Designing a minibinder for a folate pathway pyrophosphokinase

The target is 2-amino-4-hydroxy-6-hydroxymethyldihydropteridine pyrophosphokinase from Calditrichota.

Target sequence: MSSGLKVKPVYLALGSNVEPRREYLITAVQALEKLGQVTAVAPIYESPPYGYQDQGDFYNSACLFLTTLPPLELLVQLKQIEKALGRVPRVRWGPREIDLDIIFYDRMVLHSPDLTIPHADYIHRPFVLRPLADLAPEFVPPDQQEPLCCLAQRFSHDALRLVEKNWIAHGIKL

Starting binder sequence: MEVKFKGLDPKKVKFIVNGKEYTFYEFMKKLALMAADPEKADKEEFEAFLKLKEKWRKRYLKAKKEKEKQ

Folding the sequences together gives this model.
């Protein structure tokens, strides 16, 4: 536990491409409550697999998350959740029950071998930008000049399909 | 620790750990909560959940591949 008084807002992206995709997203949000406080959750969107048909379509969402964990410690904990819900990491291939990515950590800019914040590729990913824009449309990322709502609008409306709003009912299930 | 599962489909499967039944959601939630705070988790139980999840996961994914060939 950190010295305990510096709570930081974190923007997390969530993804799942193996059924039951919705339940894996719900379970991951529940586990995140052990690491901090989930304050908002975006709608679920479906995106086609990038480039290759034999992968299932992703359900993607995002959440706003308050934590006292420093970024590298948070990364370690997120990786433990991913591994527990997914396959034992003996073989790299296979479906992804859950992906949990740090997109922004407050206004931090971090470049380390283990972690890049803002996330290295988020600006090219409509399935990251759209859910985050739903949650924080006016947030201007530290590496950009425009708010998320504008950044997300650069992508075609057909890039994603809205699946479900309010899939975490009122936080009570948390 | 005695572990098994009955069924395969996430909508119907029951995971059984020391005689207690879990639905898919209950099982995965408890597993994920233990993973998020492993120092407070019962180590034997956490390992049992992980092994049972892998056993179920392997069979489930294999069954999905067989259906896709049909």
């Amino acid at each position: 536990m950190s010295s305990g008084l510096k709570v930081k807002p974190v923007y997390l992206a969530l993804g799942s491409n193996v059924e039951p995709r919705r339940e894996y997203l719900i379970t991951a949000v529940q586990a995140l409550e052990k690491l901090g406080q989930v304050t908002a959750v975006a709608p679920i969107y479906e995106s086609p697999p990038y480039g290759y048909q034999d992968q299932g379509d992703f359900y993607n969402s995002a959440c706003l998350f308050l934590t006292t964990l420093p970024p590298l410690e948070l990364l370690v904990q997120l990786k433990q959740i991913e591994k527990a819900l997914g396959r034992v990491p003996r073989v790299r291939w296979g479906p992804r029950e859950i992906d949990l990515d740090i997109i922004f950590y407050d206004r931090m800019v971090l470049h380390s071998p283990d972690l890049t914040i803002p996330h290295a590729d988020y600006i090219h990913r409509p399935f990251v930008l759209r859910p985050l824009a739903d949650l924080a449309p006016e947030f201007v990322p530290p590496d950009q000049q425009e708010p998320l709502c504008c950044l997300a609008q650069r992508f075609s409306h057909d890039a994603l399909r809205l699946v479900e709003k309010n899939w975490i009912a009122h936080g009570i299930k948390l | 620790m005695e572990v098994k599962f009955k069924g395969l489909d996430p909508k119907k499967v029951k995971f059984i750990v020391n005689g207690k039944e879990y639905t898919f959601y209950e099982f995965m939630k408890k597993l994920a909560l233990m993973a998020a705070d492993p120092e407070k988790a019962d180590k034997e139980e956490f390992e049992a959940f992980l092994k049972l999840k892998e056993k179920w996961r392997k069979r489930y994914l294999k069954a999905k591949k067989e259906k896709e060939k049909q």

All structures and binding effects here are computed estimates, which only experiments could confirm.

What happens when the binder changes leucine 33 to proline and leucine 61 to isoleucine? The variant is predicted to bind far worse. Leu33, in the binder's first helix, rests against target Lys34, and Leu61, in the second, against target Pro95. After the substitutions, the binder cannot be placed reliably. Proline lacks the backbone hydrogen that a helix needs, making it the likelier cause, though the two changes are not separated.

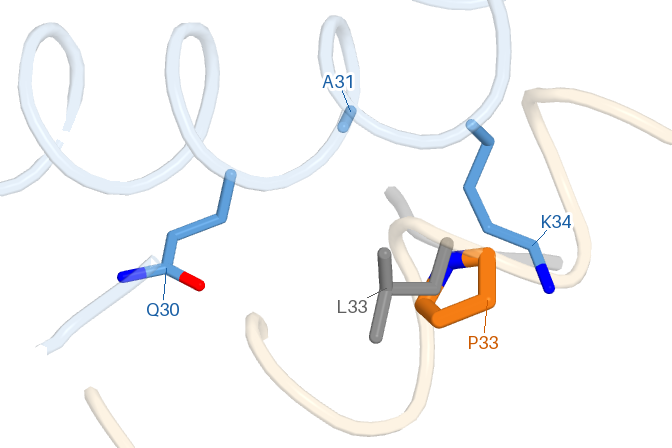
Leucine 33 to proline, laid onto the earlier design's pose near target Gln30, Ala31 and Lys34, with the old side chain gray, the new one orange and target residues blue. Throughout, dashed lines are the polar contacts of just the one model drawn; the text follows the consensus of the predictions, so the two can differ.

How does the starting design respond to methionine 28 to phenylalanine with leucine 61 to lysine? Predicted binding weakens sharply. In the first helix, Phe28 keeps methionine's contact with target Leu85 and adds Thr27, but contacts with target Ala31, Ala84 and Gly86 disappear elsewhere. Lys61 trades the nonpolar contact with target Pro95 for a place near the target's positive Arg87. A rigid ring that fits poorly and charge repulsion could both contribute.

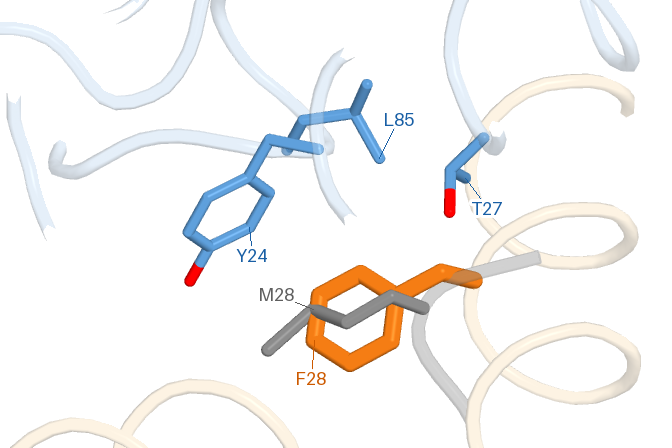
Methionine 28 to phenylalanine, with target Tyr24, Thr27 and Leu85.

What about glutamate 54 to leucine and arginine 57 to lysine, both in the second helix? This pair is predicted to bind much worse, and no dependable complex emerges. Originally, binder Glu54 hydrogen-bonds to the backbone of target Val88, while Arg57 forms a salt bridge with target Glu97 and a hydrogen bond to the Pro95 backbone. Leucine has no polar side chain, and lysine offers fewer hydrogen-bonding options than arginine, so the hold on these target loops may suffer.

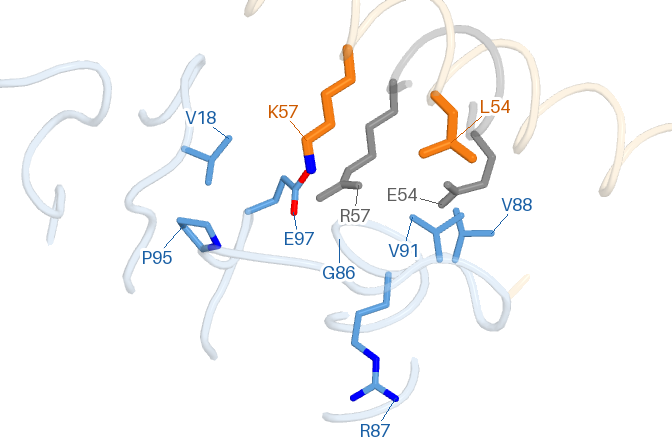
Arginine 57 to lysine and glutamate 54 to leucine, with target residues including Arg87, Val88, Pro95 and Glu97.

What follows from lysine 29 to glutamate and alanine 36 to tyrosine, both in the first helix? Together they are predicted to weaken binding greatly. Binder Glu29 leaves target Gln30 for a salt bridge with Lys34. Tyr36 reaches target Leu35 and Gln77 but gives up alanine's contacts with Ala31, Lys34 and Ile81. Farther along, binder Phe24 loses target Pro20 and Tyr24, suggesting that the helix shifts, perhaps to accommodate the large ring.

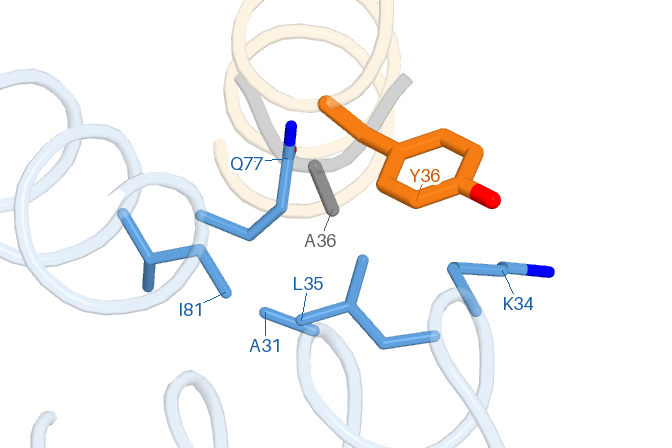
Alanine 36 to tyrosine, with target Ala31, Lys34, Leu35, Gln77 and Ile81.

Where do tyrosine 25 to asparagine and leucine 33 to methionine leave the design? Predicted binding is about the same, and the starting design is kept. In the first helix, Tyr25 lies against target Ile26 and hydrogen-bonds to Gln30, whereas the shorter Asn25 only grazes Glu23. Met33 preserves the contact with target Lys34. The tyrosine's interactions therefore look dispensable, unless the methionine offsets their loss.

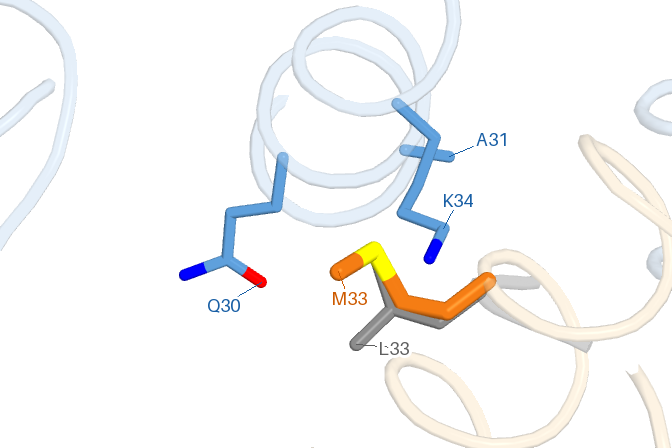
Leucine 33 to methionine, with target Gln30, Ala31 and Lys34.

How do glutamate 54 to histidine and tyrosine 60 to leucine fare in the second helix? The variant is predicted to bind far worse. His54 loses glutamate's hold on target Val88, and Leu60 loses tyrosine's faint contact with target Glu19. Neither finds a lasting partner. Binder Lys53 also switches from the backbone of target Ala84 and Gly86 to Leu85 and Glu97, so the effect seems to spread beyond the substituted positions.

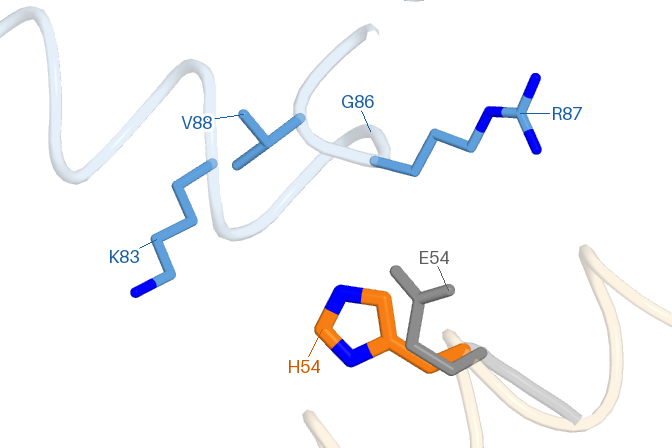
Glutamate 54 to histidine, with target Lys83, Gly86, Arg87 and Val88.

What is the effect of tyrosine 25 to methionine with aspartate 37 to glutamate? The pair is predicted to strengthen binding, and both substitutions carry forward in the best design so far. Met25 gives up the hydrogen bond to target Gln30 but keeps Ile26 and adds Glu23. In the loop after the first helix, Glu37 settles against target Lys34, which aspartate only brushes. A flexible nonpolar chain and a longer acid plausibly suit these sites, though neither can take sole credit.

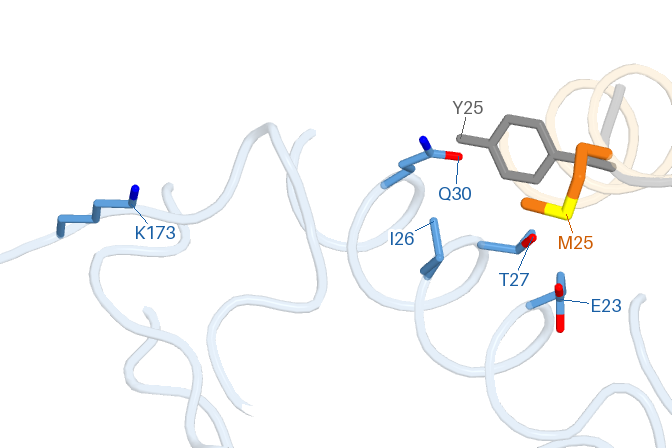
Tyrosine 25 to methionine, with target residues including Glu23, Ile26, Thr27 and Gln30.

On this new background, what do leucine 50 to arginine and arginine 57 to glutamine do? They are predicted to weaken binding. In the second helix, Arg50 retains little of leucine's contact with target Ala84, a small nonpolar partner with nothing to offer a charge. Gln57 leaves target Arg87 and Glu97 and hydrogen-bonds instead to Tyr24 and the Glu19 backbone. With contacts both gained and lost, this variant alone cannot assign the cost.

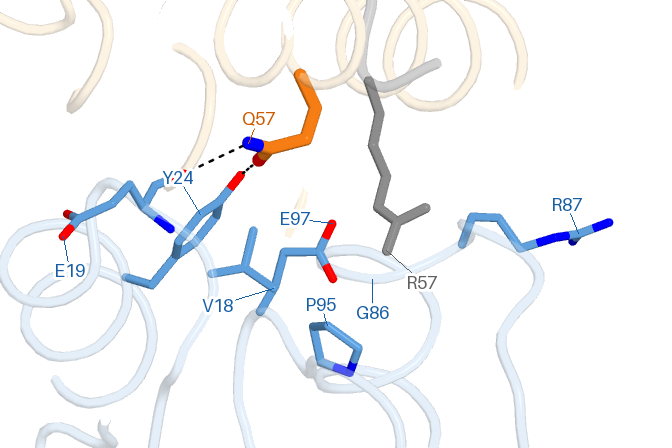
Arginine 57 to glutamine, with target residues including Glu19, Tyr24, Arg87 and Glu97.

What if leucine 50 to arginine is paired with lysine 55 to glutamate instead? This variant is also predicted to bind worse than the best design so far. Arg50 loses target Ala84, while position 55, in the same binder helix, stays clear of the target with either charge. The recurring loss points toward a need for Leu50, although an indirect effect of Glu55 remains possible.

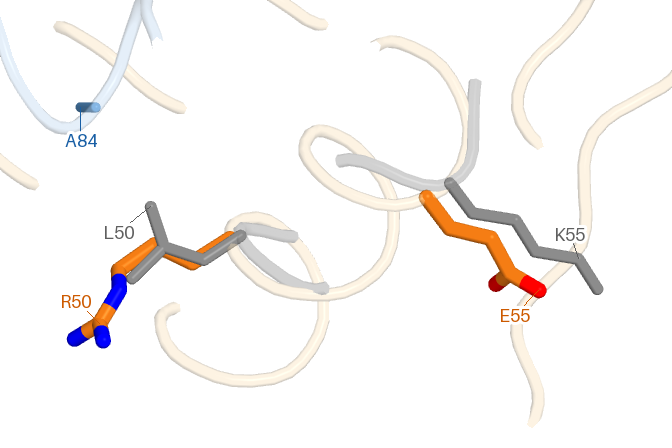
Leucine 50 to arginine and lysine 55 to glutamate, with target Ala84.

How do methionine 28 to lysine and leucine 33 to alanine affect the design? Predicted binding falls steeply, leaving the binder's position uncertain. The original side chains cover target Leu85 and Lys34, respectively. Lysine would put a charge beside a hydrophobic residue, and alanine may be too short to cover the carbon chain of target Lys34.

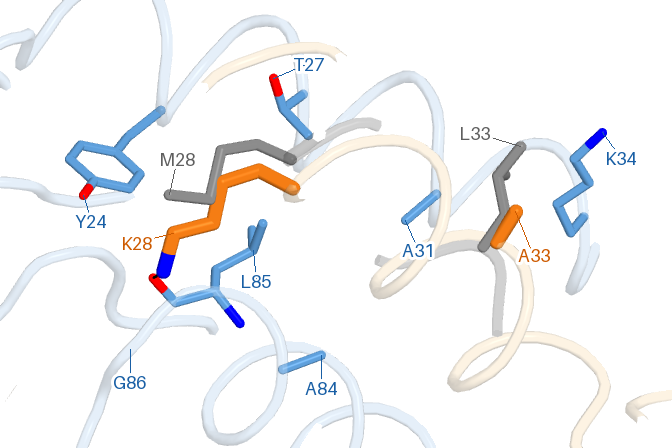
Methionine 28 to lysine and leucine 33 to alanine, with target residues including Thr27, Lys34 and Leu85.

What comes of methionine 28 to serine with glutamate 54 to leucine? The variant is predicted to bind much worse. The small, polar Ser28 scarcely reaches target Thr27 and Leu85. Leu54 does lie against target Arg87, which Glu54 only skims in the best design so far, but it cannot complement that positive charge. Lost nonpolar coverage and lost charge are both plausible costs.

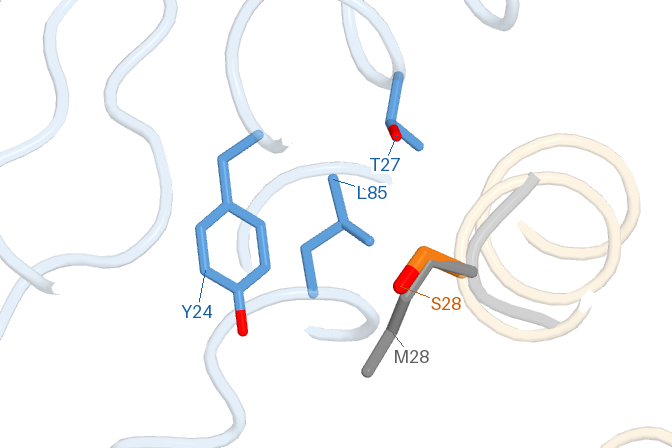
Methionine 28 to serine, with target Tyr24, Thr27 and Leu85.

And lysine 29 to glutamine with glutamate 54 to tryptophan? These are predicted to weaken binding severely. Gln29 keeps the contact with target Gln30, Trp54 finds no stable partner, and binder Lys53 moves its backbone hydrogen bond from target Ala84 to Leu85. Such modest changes do not explain so large a drop. Still, every replacement of Glu54 has accompanied one, hinting that its charge matters near target Arg87.

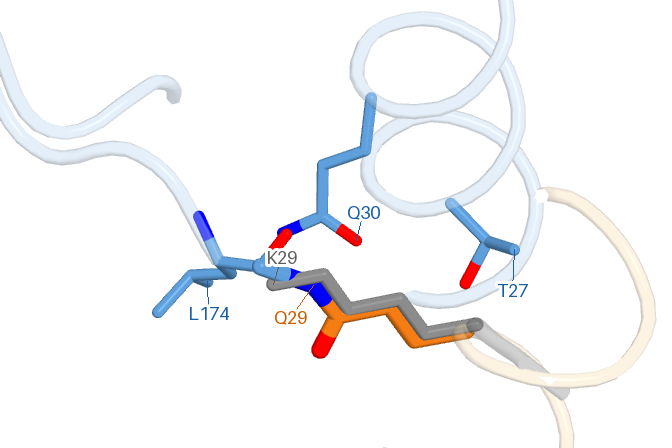
Lysine 29 to glutamine, with target Thr27, Gln30 and Leu174.

What happens with alanine 36 to isoleucine and arginine 57 to glutamine? The variant is predicted to bind better and becomes the best design so far, keeping both substitutions. Ile36 retains target Lys34 and Ile81 and trades Ala31 for Leu35, plausibly filling this nonpolar patch more fully. Gln57 gives up the salt bridge with target Glu97 but escapes the like charge of Arg87, touching Val18 and hydrogen-bonding to Tyr24 and the Glu19 backbone. Its earlier setback may therefore reflect the accompanying Arg50, though the present gain belongs to the pair.

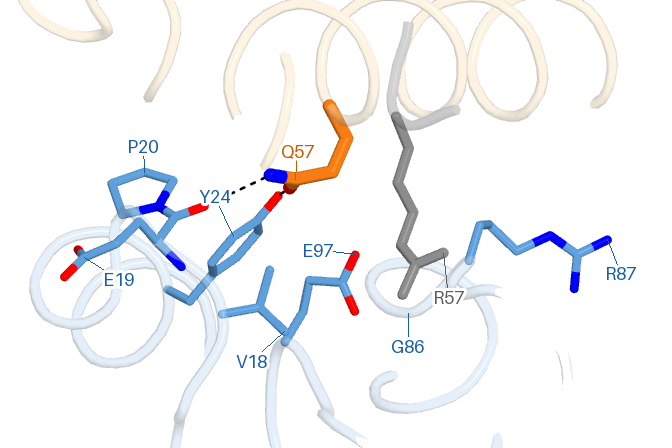
Arginine 57 to glutamine, with target residues including Val18, Glu19, Tyr24, Arg87 and Glu97.

From there, what do leucine 33 to tryptophan and glutamate 37 to aspartate change? Predicted binding is essentially unchanged, and neither is adopted. Trp33 keeps target Lys34, adds Ala31 and hydrogen-bonds to the Gln30 backbone. The shorter Asp37 loses the salt bridge that Glu37 now makes with target Lys34. The effects may cancel, or both may be small.

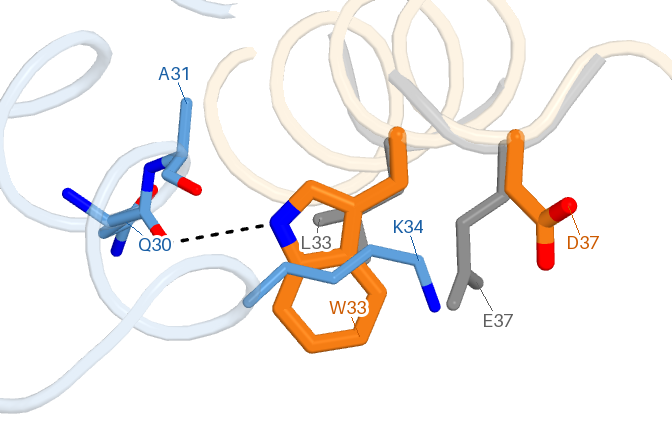
Leucine 33 to tryptophan and glutamate 37 to aspartate, with target Gln30, Ala31 and Lys34.

How does the design take proline 10 to asparagine with glutamine 57 to arginine? It is predicted to bind worse. Asn10, in a binder loop, touches target Pro20 just as proline does. Arg57 regains the salt bridge with target Glu97, but returns to the side of Arg87 and abandons the hydrogen bonds to Glu19 and Tyr24. This supports glutamine at position 57, although losing proline could also loosen the loop.

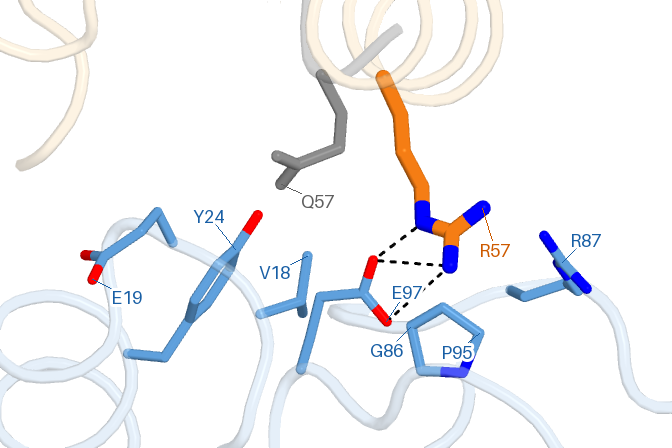
Glutamine 57 to arginine, with target residues including Glu19, Tyr24, Arg87 and Glu97.

What about leucine 31 to threonine and tyrosine 60 to leucine? The substitutions are predicted to weaken binding. Thr31, in the first helix, still meets target Ala84, but it is more polar than leucine and less suited to a helix. Tyr60 now lies against target Glu19 and Pro20, which Leu60 hardly reaches. An aromatic face often suits proline, so losing the ring may contribute.

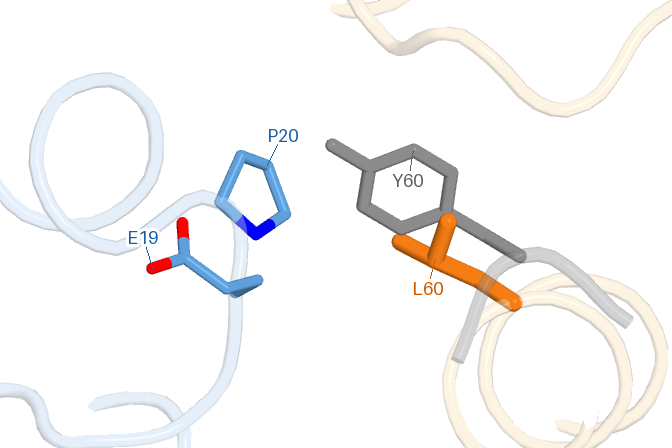
Tyrosine 60 to leucine, with target Glu19 and Pro20.

How do leucine 50 to valine and glutamine 57 to methionine compare with the best design so far? The pair is predicted to bind worse. Val50 falls short of target Ala84, suggesting that length matters as well as nonpolar character. Met57 cannot reproduce glutamine's hydrogen bonds to target Glu19 and Tyr24, and turns toward Gly86, Arg87 and Glu97. Either loss could account for the decline.

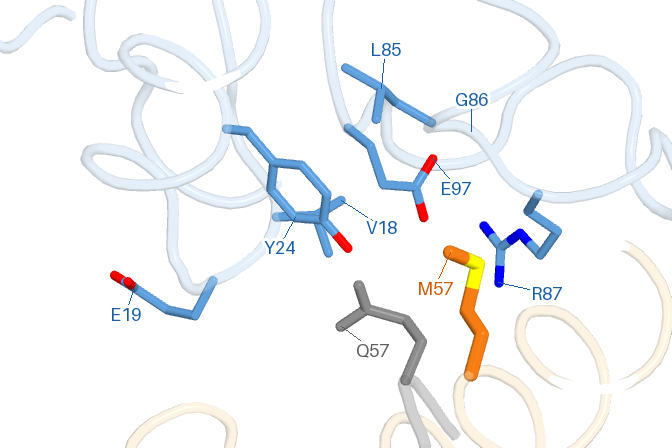
Glutamine 57 to methionine, with target residues including Glu19, Tyr24, Gly86, Arg87 and Glu97.

What results from phenylalanine 24 to tryptophan and isoleucine 36 to tyrosine? Predicted binding is far weaker, with no trustworthy placement of the binder. Along the first helix, Phe24 fits against target Pro20, Glu23 and Tyr24, and Ile36 against Lys34, Leu35 and Ile81. Enlarging both may crowd the interface, consistent with the earlier variant carrying Tyr36.

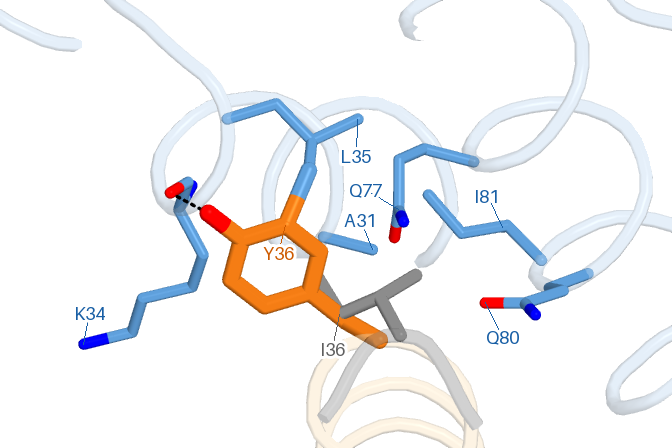
Isoleucine 36 to tyrosine, with target residues including Lys34, Leu35, Gln77 and Ile81.

The best design overall carries tyrosine 25 to methionine, alanine 36 to isoleucine, aspartate 37 to glutamate and arginine 57 to glutamine. It is predicted to bind far better than the starting design, with a confidently modelled interface.

Final binder sequence: MEVKFKGLDPKKVKFIVNGKEYTFMEFMKKLALMAIEPEKADKEEFEAFLKLKEKWQKRYLKAKKEKEKQ

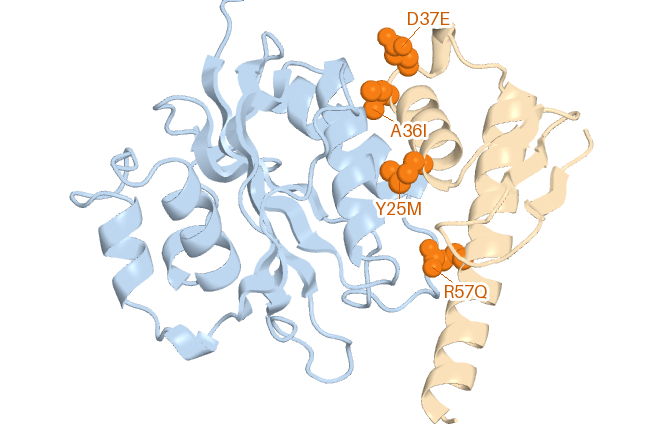
The final complex, with the target pale blue, the binder pale orange and side chains that differ from the start as orange spheres.

Because the substitutions come in pairs, the preferences at single positions remain inferences. The predictions favor nonpolar binder side chains of fitting size across the target's helices: Phe24 against Pro20 and Tyr24, Met25 against Ile26, Met28 against Thr27 and Leu85, Leu31 and Leu50 against Ala84, and Ile36 against Leu35 and Ile81. Beside target Lys34, binder position 33 appears to accept leucine, methionine or tryptophan, and Glu37 supplies a salt bridge whose separate value is uncertain.

At the target's loops, the predictions favor a neutral hydrogen-bonding Gln57 toward the Glu19 backbone and nearby Tyr24, an aromatic Tyr60 over Glu19 and Pro20, and an acidic Glu54 near Arg87, with binder Lys53 pairing with Glu97. They disfavor proline within the first helix, tyrosine at position 36, replacements for Met28, Lys29 or Glu54, charged or shorter side chains at position 50, and positive charge at position 57 or 61 beside the target's Arg87.